# Fitting a minibinder to a bacterial four-helix bundle

How do you grip a protein surface where greasy side chains lie right beside charged ones? A binder has to cover the nonpolar patches snugly while leaving nearby polar groups with either water or a suitable partner. That is the problem this site on a bacterial four-helix bundle protein poses for a 75-residue minibinder. Every structure and every change in binding here comes from computation, with nothing measured.

Target sequence: MSGNSVKDYKDLIVWQRGIVLVKRIYQLTQNFPAEEKFGLISQMRRAAVSIPSNIAEGQARHTTQQFIQFLSIAEGSIAELDTQLIVAVELGYCTKAESNDSFVLITELRKMLSTLRKKLSH

Starting binder: MSLNKEESEAQLQQAVDDFEAASAGASPEEKARLAVATARRLIETYVRHDGPEDEEPVESFLGKQYQRLLELASQ

Structure prediction before any mutation:
């Protein structure tokens, strides 16, 4: 009846960590060149928002298979964002120091989502 | 346009209040769809919040509203 709400604090934590990453990406991309507004800036922000959005969709659904599916989509978005952040550093839009906290969060989220998805597959 | 703390918290609470009203009597599938839209509204509101980068009271409030959203969606 109450589904996975209050009892699933680990699932709530992964969503909250995704939200922290979203804000970090918005703050980081705020200083990218204006010519990227509809390019890399938009793409990185979309990929970042997709992570907690798909976690939320999985949590709002009630079947384990749907939850696994949306977690897999979130993992894809993490991989996309990771690549985009690497590109941003290589293009000089931000430094390694400026991007470090975001890379740490990406690594953390990737591990948390993989662990959760595998746990649900058993 | 950026939001201060009071504006952010009011909009976060309103998003879940609107969900509660719209989802009353809704099918499980419609309720799930509404919950996803609400979660995106929460995210969009939070990223517009302009406050100190240190521990933010708005982030804690966001977590409470998300928890409330999930509880309502499971009913």

Each round edits the parent sequence, meaning the best design so far. Target residues are always identified as such, and all others belong to the binder.

## Round 1: Val47 to Trp

Val47, in the binder's second helix, rests against target Val22 and Tyr26. What happens to binding when it becomes Trp?

Binding probably deteriorates sharply, and the parent sequence stays. No reliable bound arrangement emerges, perhaps because the indole ring is too bulky for the space valine fills.

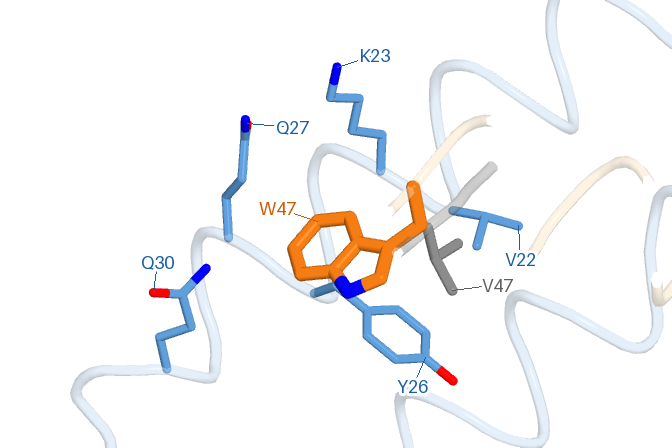
Val47 to Trp near target Val22, Lys23 and Tyr26, with the old side chain gray, the new one orange and target residues blue. Throughout, dashed lines are the polar contacts of just the one model drawn; the text counts only contacts that most of the models share.

## Round 2: Tyr46 to Phe

Tyr46, also in helix 2, lies against target Ile19 and Lys23. Would Phe here count as an affinity-maturing edit?

Yes, predicted affinity rises, and Phe46 is carried forward. The ring keeps both partners, while binder Glu55 gains packing and a salt bridge with target Lys23. Removing the hydroxyl may spare the cost of burying a polar group.

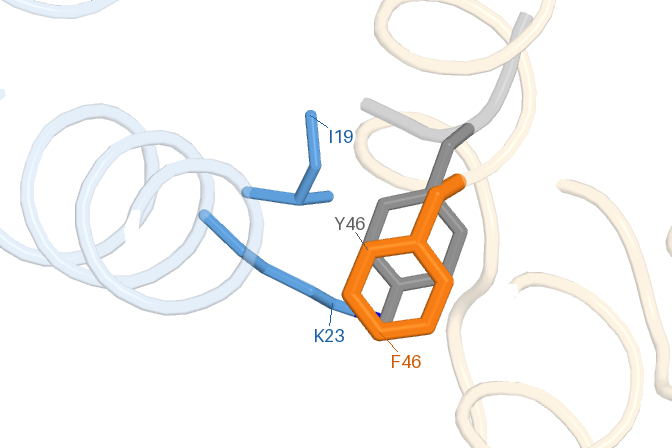
Tyr46 to Phe beside target Ile19 and Lys23.

## Round 3: Ala32 to Glu and Leu70 to Lys

Ala32 in helix 2 touches target Ala60, and Leu70 in helix 3 meets target Leu12 and Gln59. You need a binder at least as good as the parent sequence. Does one with Glu32 and Lys70 clear that bar?

No, it is predicted to fall far short, with no convincing placement on the target, and is dropped. Both edits put charge where nonpolar side chains pack, so either could be responsible.

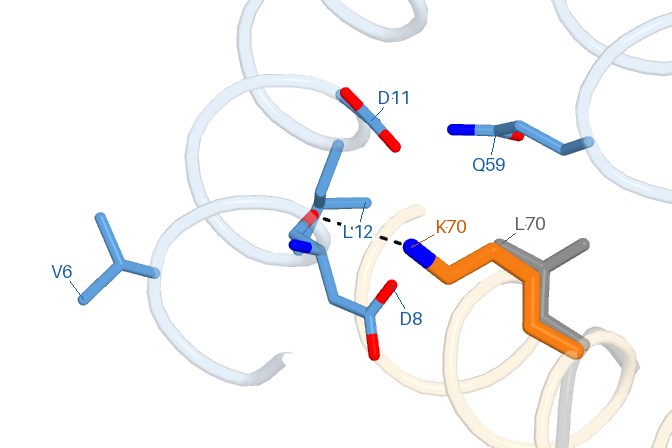
Leu70 to Lys near target Val6, Leu12 and Gln59.

## Round 4: Phe46 to Glu and Glu59 to His

Phe46 covers target Ile19 and Lys23. Glu59, in helix 3, touches target Gln16 and Val20 and makes a backbone hydrogen bond to that glutamine. How does binding respond to Glu46 with His59?

It probably weakens greatly, and neither edit is kept. The complex cannot be modelled with confidence. Trading a ring for a carboxylate beside isoleucine is a plausible cause, though His59 may contribute.

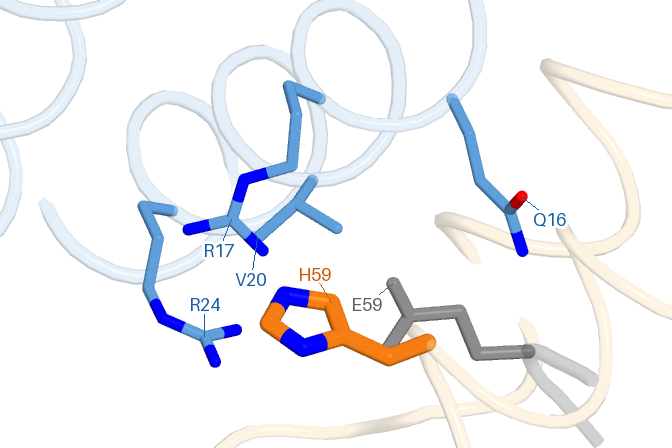
Glu59 to His near target Gln16 and Val20, with the variant laid onto the earlier design's pose.

## Round 5: Glu55 to Lys

Glu55, in helix 3, forms salt bridges with target Lys23 and Arg24. Would switching it to Lys mature affinity?

No, it erodes predicted affinity, so Glu55 stays. Lys55 finds no lasting contact with the target. The likely reason is that reversing the charge replaces attraction to these basic residues with repulsion.

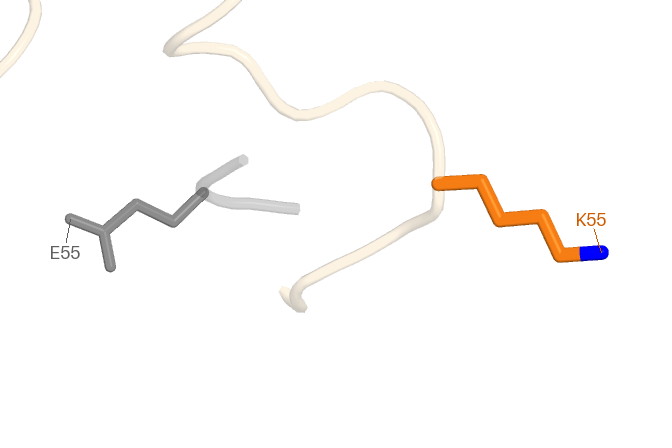
Glu55 to Lys, with the old binder laid onto the new pose and no target residue close enough to draw.

## Round 6: Glu29 to Tyr and His49 to Glu

Glu29 in helix 2 grazes target Arg61, while His49, in a loop, makes a backbone hydrogen bond to target Lys23. Does a variant with Tyr29 and Glu49 at least match the parent sequence?

No, it ranks far lower in the predictions and is set aside. Its position on the target is uncertain, so the contacts cannot explain the loss.

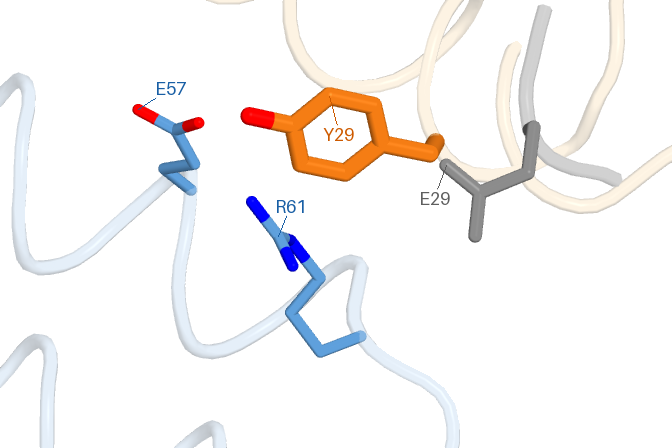
Glu29 to Tyr near target Glu57 and Arg61.

## Round 7: Glu59 to Leu and Ser74 to His

Glu59 sits against target Gln16 and Val20, and Ser74, at the end of helix 3, only brushes target Lys7. What happens to binding with Leu59 and His74?

It probably improves greatly, and both edits join the parent sequence. Leu59 keeps the backbone hydrogen bond to target Gln16 and the contact with target Val20. His74 reaches target Val6 and His62, hydrogen bonding to that histidine and to the backbone of target Gln59. A new anchor at the helix end and a greasier partner for valine could both help.

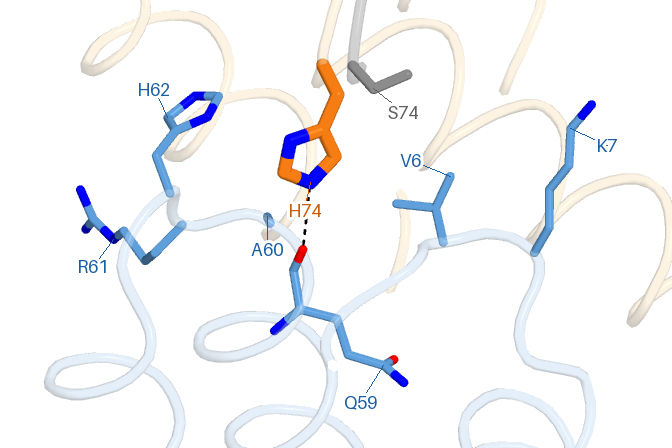
Ser74 to His among target Val6, Lys7, Gln59 and His62.

## Round 8: Phe46 to Leu and His74 to Ser

Phe46 contacts target Ile19 and Lys23, while His74 engages target Val6, Gln59 and His62. Would Leu46 with Ser74 be an affinity-maturing pair?

No, computed affinity drops steeply, and the pair is discarded. No dependable binding geometry appears, possibly because shrinking both side chains loosens two distant parts of the interface at once.

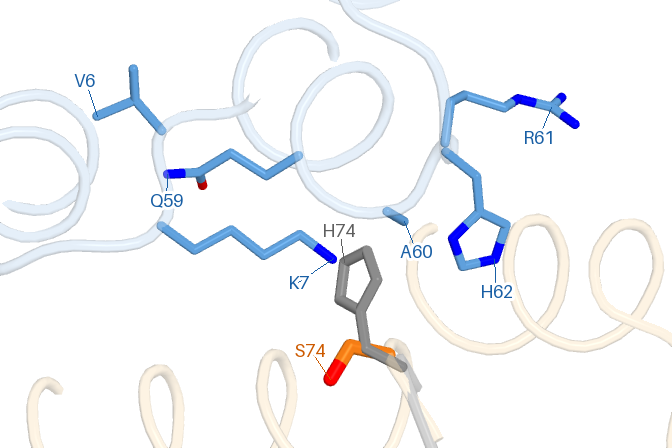
His74 to Ser near target Val6, Gln59 and His62.

## Round 9: Arg40 to Phe and Leu70 to Thr

Arg40, in helix 2, lightly touches target Val49 and Ser53, and Leu70 now leans on target Val6 and Gln59. Is a binder with Phe40 and Thr70 at least as good as the parent sequence?

No, it is predicted to be much poorer, without a trustworthy bound structure, and is dropped. Threonine may be too short and polar to replace leucine, or the new ring may fit badly.

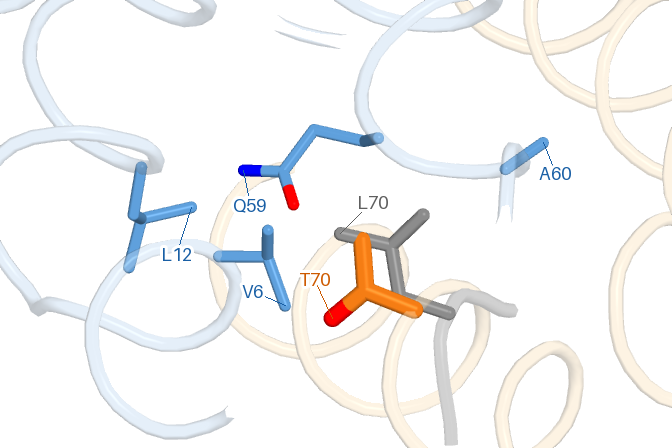
Leu70 to Thr near target Val6, Leu12, Gln59 and Ala60.

## Round 10: Tyr66 to Phe and His74 to Ser

Tyr66, in helix 3, nestles among target Leu12, Trp15, Ala56 and Gln59, hydrogen bonding to the glutamine. His74 bonds to that glutamine's backbone and to target His62. How does binding fare with Phe66 and Ser74?

It probably deteriorates severely, so the parent sequence stands. Phe66 keeps the packing but loses the hydrogen bond, Ser74 holds no stable contact, and Phe46 loses its backbone bond to target Lys23. These polar links seem to matter, though the cost of each edit is unknown.

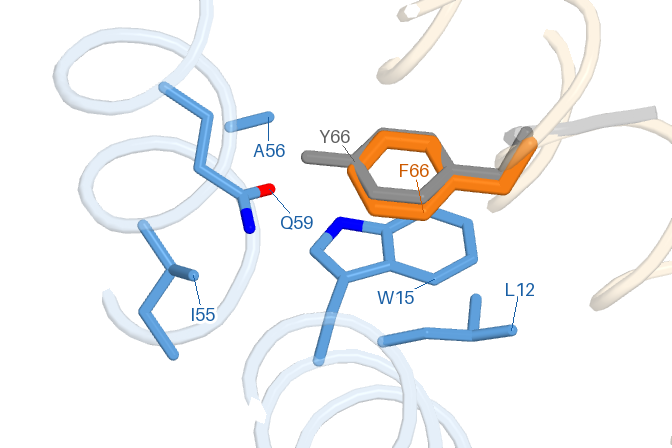
Tyr66 to Phe among target Leu12, Trp15, Ala56 and Gln59.

## Round 11: Ala39 to Val

Ala39, in helix 2, scarcely reaches target Trp15 and Ala56. Would Val here mature affinity?

Yes, modelled affinity increases, and Val39 is adopted. It packs against both residues, apparently filling a small nonpolar gap. Nearby, binder Ile43 gains contact with target Val49, while binder Leu42 loses touch with target Trp15.

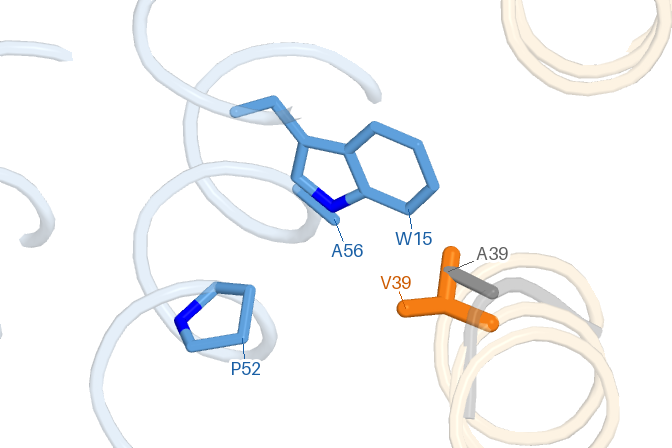
Ala39 to Val beside target Trp15, Pro52 and Ala56.

## Round 12: Leu62 to Val

Leu62, in helix 3, lies on target Trp15 and Ile19. Does Val62 meet the standard of the parent sequence?

Yes, it is predicted to roughly match it, though without a gain Leu62 stays. Valine keeps both partners, and neighboring contacts shift, with binder Leu42 meeting target Trp15 and binder Leu59 meeting target Ile19. Those neighbors may make up for the lost bulk.

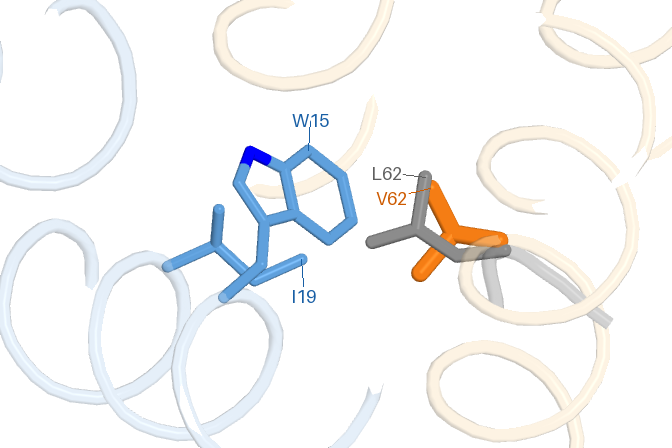
Leu62 to Val beside target Trp15 and Ile19.

## Round 13: Glu29 to Gln and Phe46 to Val

Glu29 now forms a salt bridge with target Arg61, and Phe46 still covers target Ile19 and Lys23. What do Gln29 and Val46 do to binding?

Binding probably declines, and neither is kept. Gln29 only skims target Arg61, and Val46 retains just target Ile19. Target Lys23 also loses its hydrogen bond with binder His49 and its salt bridge with binder Glu55. Loosening the hold on either basic residue could explain the result.

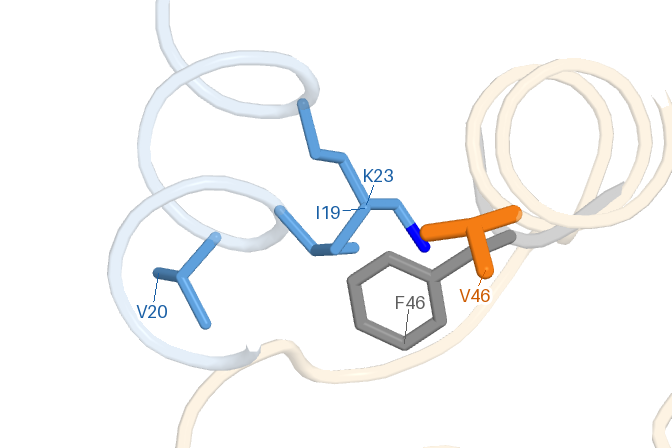
Phe46 to Val near target Ile19, Val20 and Lys23.

## Round 14: Ala32 to Ile and Leu59 to Ala

Ala32 now touches target Arg61, and Leu59 rests on target Gln16 and Val20. Would Ile32 with Ala59 count as affinity maturation?

No, expected affinity falls, and the parent sequence is unchanged. Ile32 contacts target Ala60 and Arg61, and His74 also reaches that alanine, but Ala59 keeps only its backbone bond to target Gln16. Crowding at position 32 or lost packing at 59 might outweigh the added contacts.

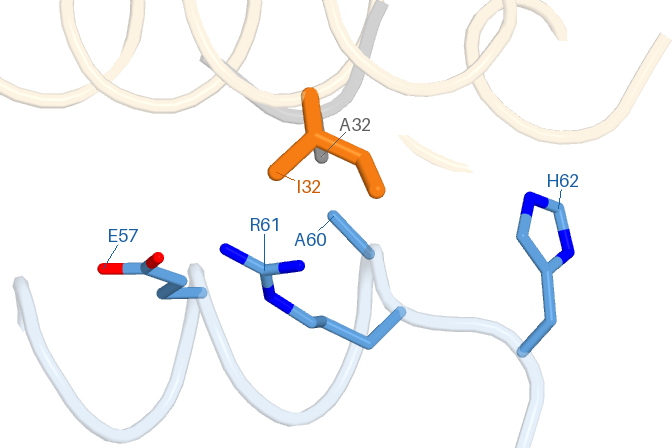
Ala32 to Ile near target Glu57, Ala60 and Arg61.

## Round 15: Val47 to Glu and Glu55 to Asn

Val47 touches target Tyr26, while Glu55 pairs with target Lys23 and Arg24. Does a binder with Glu47 and Asn55 hold its own against the parent sequence?

No, the prediction puts it far behind, with no credible docked arrangement, and it is dropped. One edit puts charge on a nonpolar contact and the other removes a well-paired charge, so both are plausible causes.

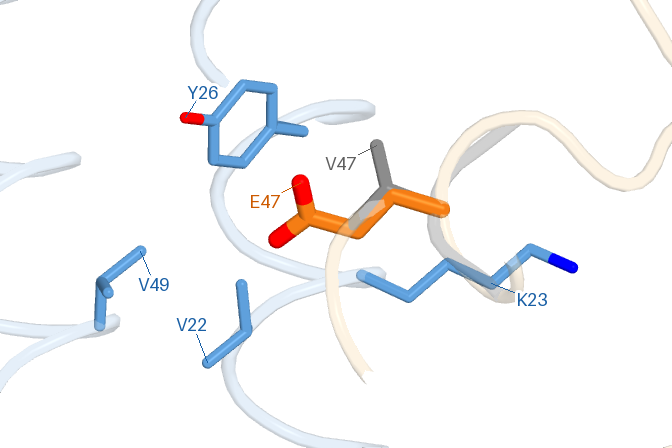
Val47 to Glu near target Val22, Lys23 and Tyr26, with the variant laid onto the earlier design's pose.

## Round 16: Val39 to Met

Val39 fits against target Trp15 and Ala56. What happens to binding when Met takes its place?

It probably worsens greatly, so Val39 remains. Met39 touches only target Ala56, and binder Ile43 loses target Val49. The gap seems to suit a compact branched side chain, with alanine too small and methionine too long.

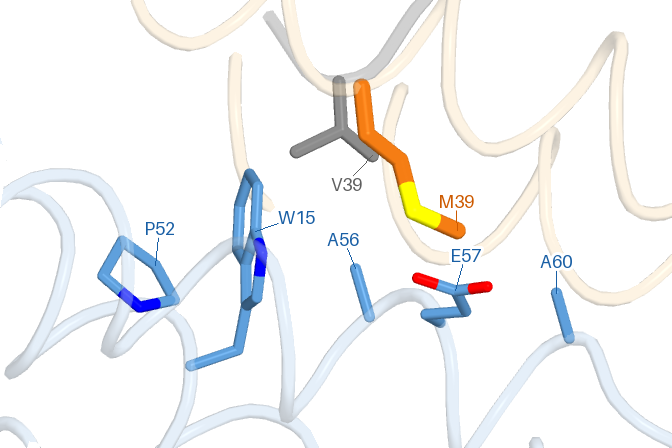
Val39 to Met near target Trp15, Pro52 and Ala56.

## Round 17: Ala32 to Val and Leu62 to Ala

Ala32 contacts target Arg61, and Leu62 sits on target Trp15 and Ile19. Would Val32 with Ala62 mature affinity?

Yes, predicted affinity improves, and both edits are carried forward. Val32 still meets target Arg61, while Ala62 hardly touches its former partners. Binder Leu42, Val47 and Leu59 pick up target Trp15, Val22 and Ile19 respectively, and binder Ile43 loses target Ile19 and Val49. The helices may settle into a better overall fit, but neither edit can be credited alone.

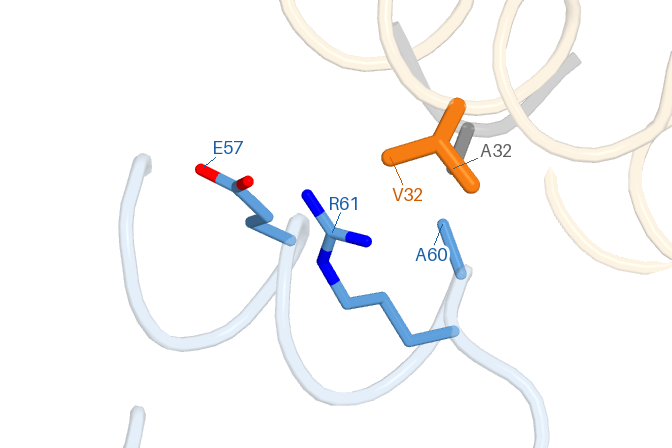
Ala32 to Val beside target Glu57, Ala60 and Arg61.

## Round 18: Leu59 to Ala

Leu59 now contacts target Gln16, Ile19 and Val20, with a backbone hydrogen bond to the glutamine. Does Ala59 clear the bar set by the parent sequence?

Yes, predicted binding is about level, though Leu59 is retained. Ala59 touches only target Gln16. New contacts, such as binder Val32 with target Ala60, may compensate. This tolerance casts suspicion on Ile32 in round 14, although the surrounding sequence differs.

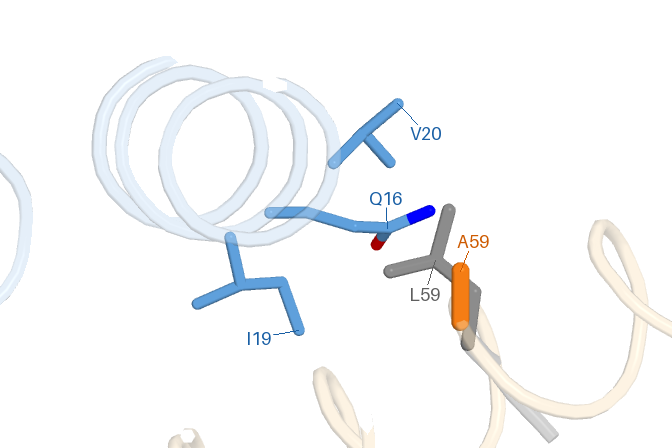
Leu59 to Ala beside target Gln16, Ile19 and Val20.

## What this target wants from a binder

The best design is the round 17 variant, predicted to bind far better than the start. It carries Val32, Val39, Phe46, Leu59, Ala62 and His74.

Final binder: MSLNKEESEAQLQQAVDDFEAASAGASPEEKVRLAVATVRRLIETFVRHDGPEDEEPVLSFAGKQYQRLLELAHQ

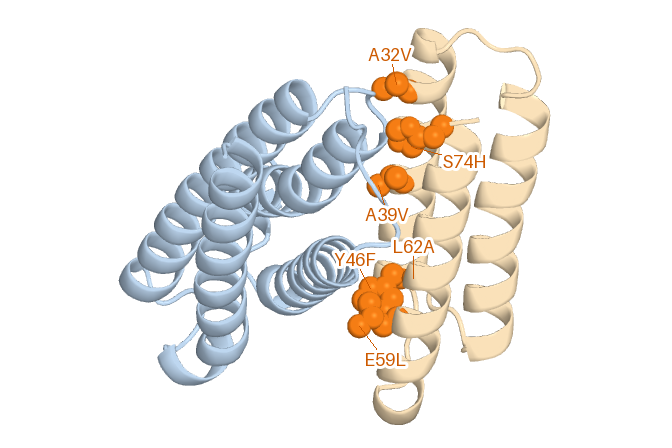
The whole final complex, with the target pale blue, the binder pale orange and side chains that differ from the start as orange spheres.

The predictions favor a nonpolar face on helix 2 with carefully sized side chains: Val39 against target Trp15 and Ala56, Phe46 across target Ile19 and Lys23, and Val47 beside target Val22 and Tyr26. On helix 3, they favor keeping Tyr66, Leu70 and His74 around target Gln59, where packing combines with hydrogen bonds, although that evidence comes from paired edits.

At the edges, they favor an acid at position 55 facing target Lys23 and Arg24 and, less certainly, another at 29 facing target Arg61. A small nonpolar residue appears to suit position 32, while 59 and 62 can tolerate less bulk than leucine.

The predictions argue against oversized side chains at 39 and 47 and a positive charge at 55. Paired edits also suggest avoiding charges at 32, 46, 47 and 70, and keeping the aromatic ring at 46.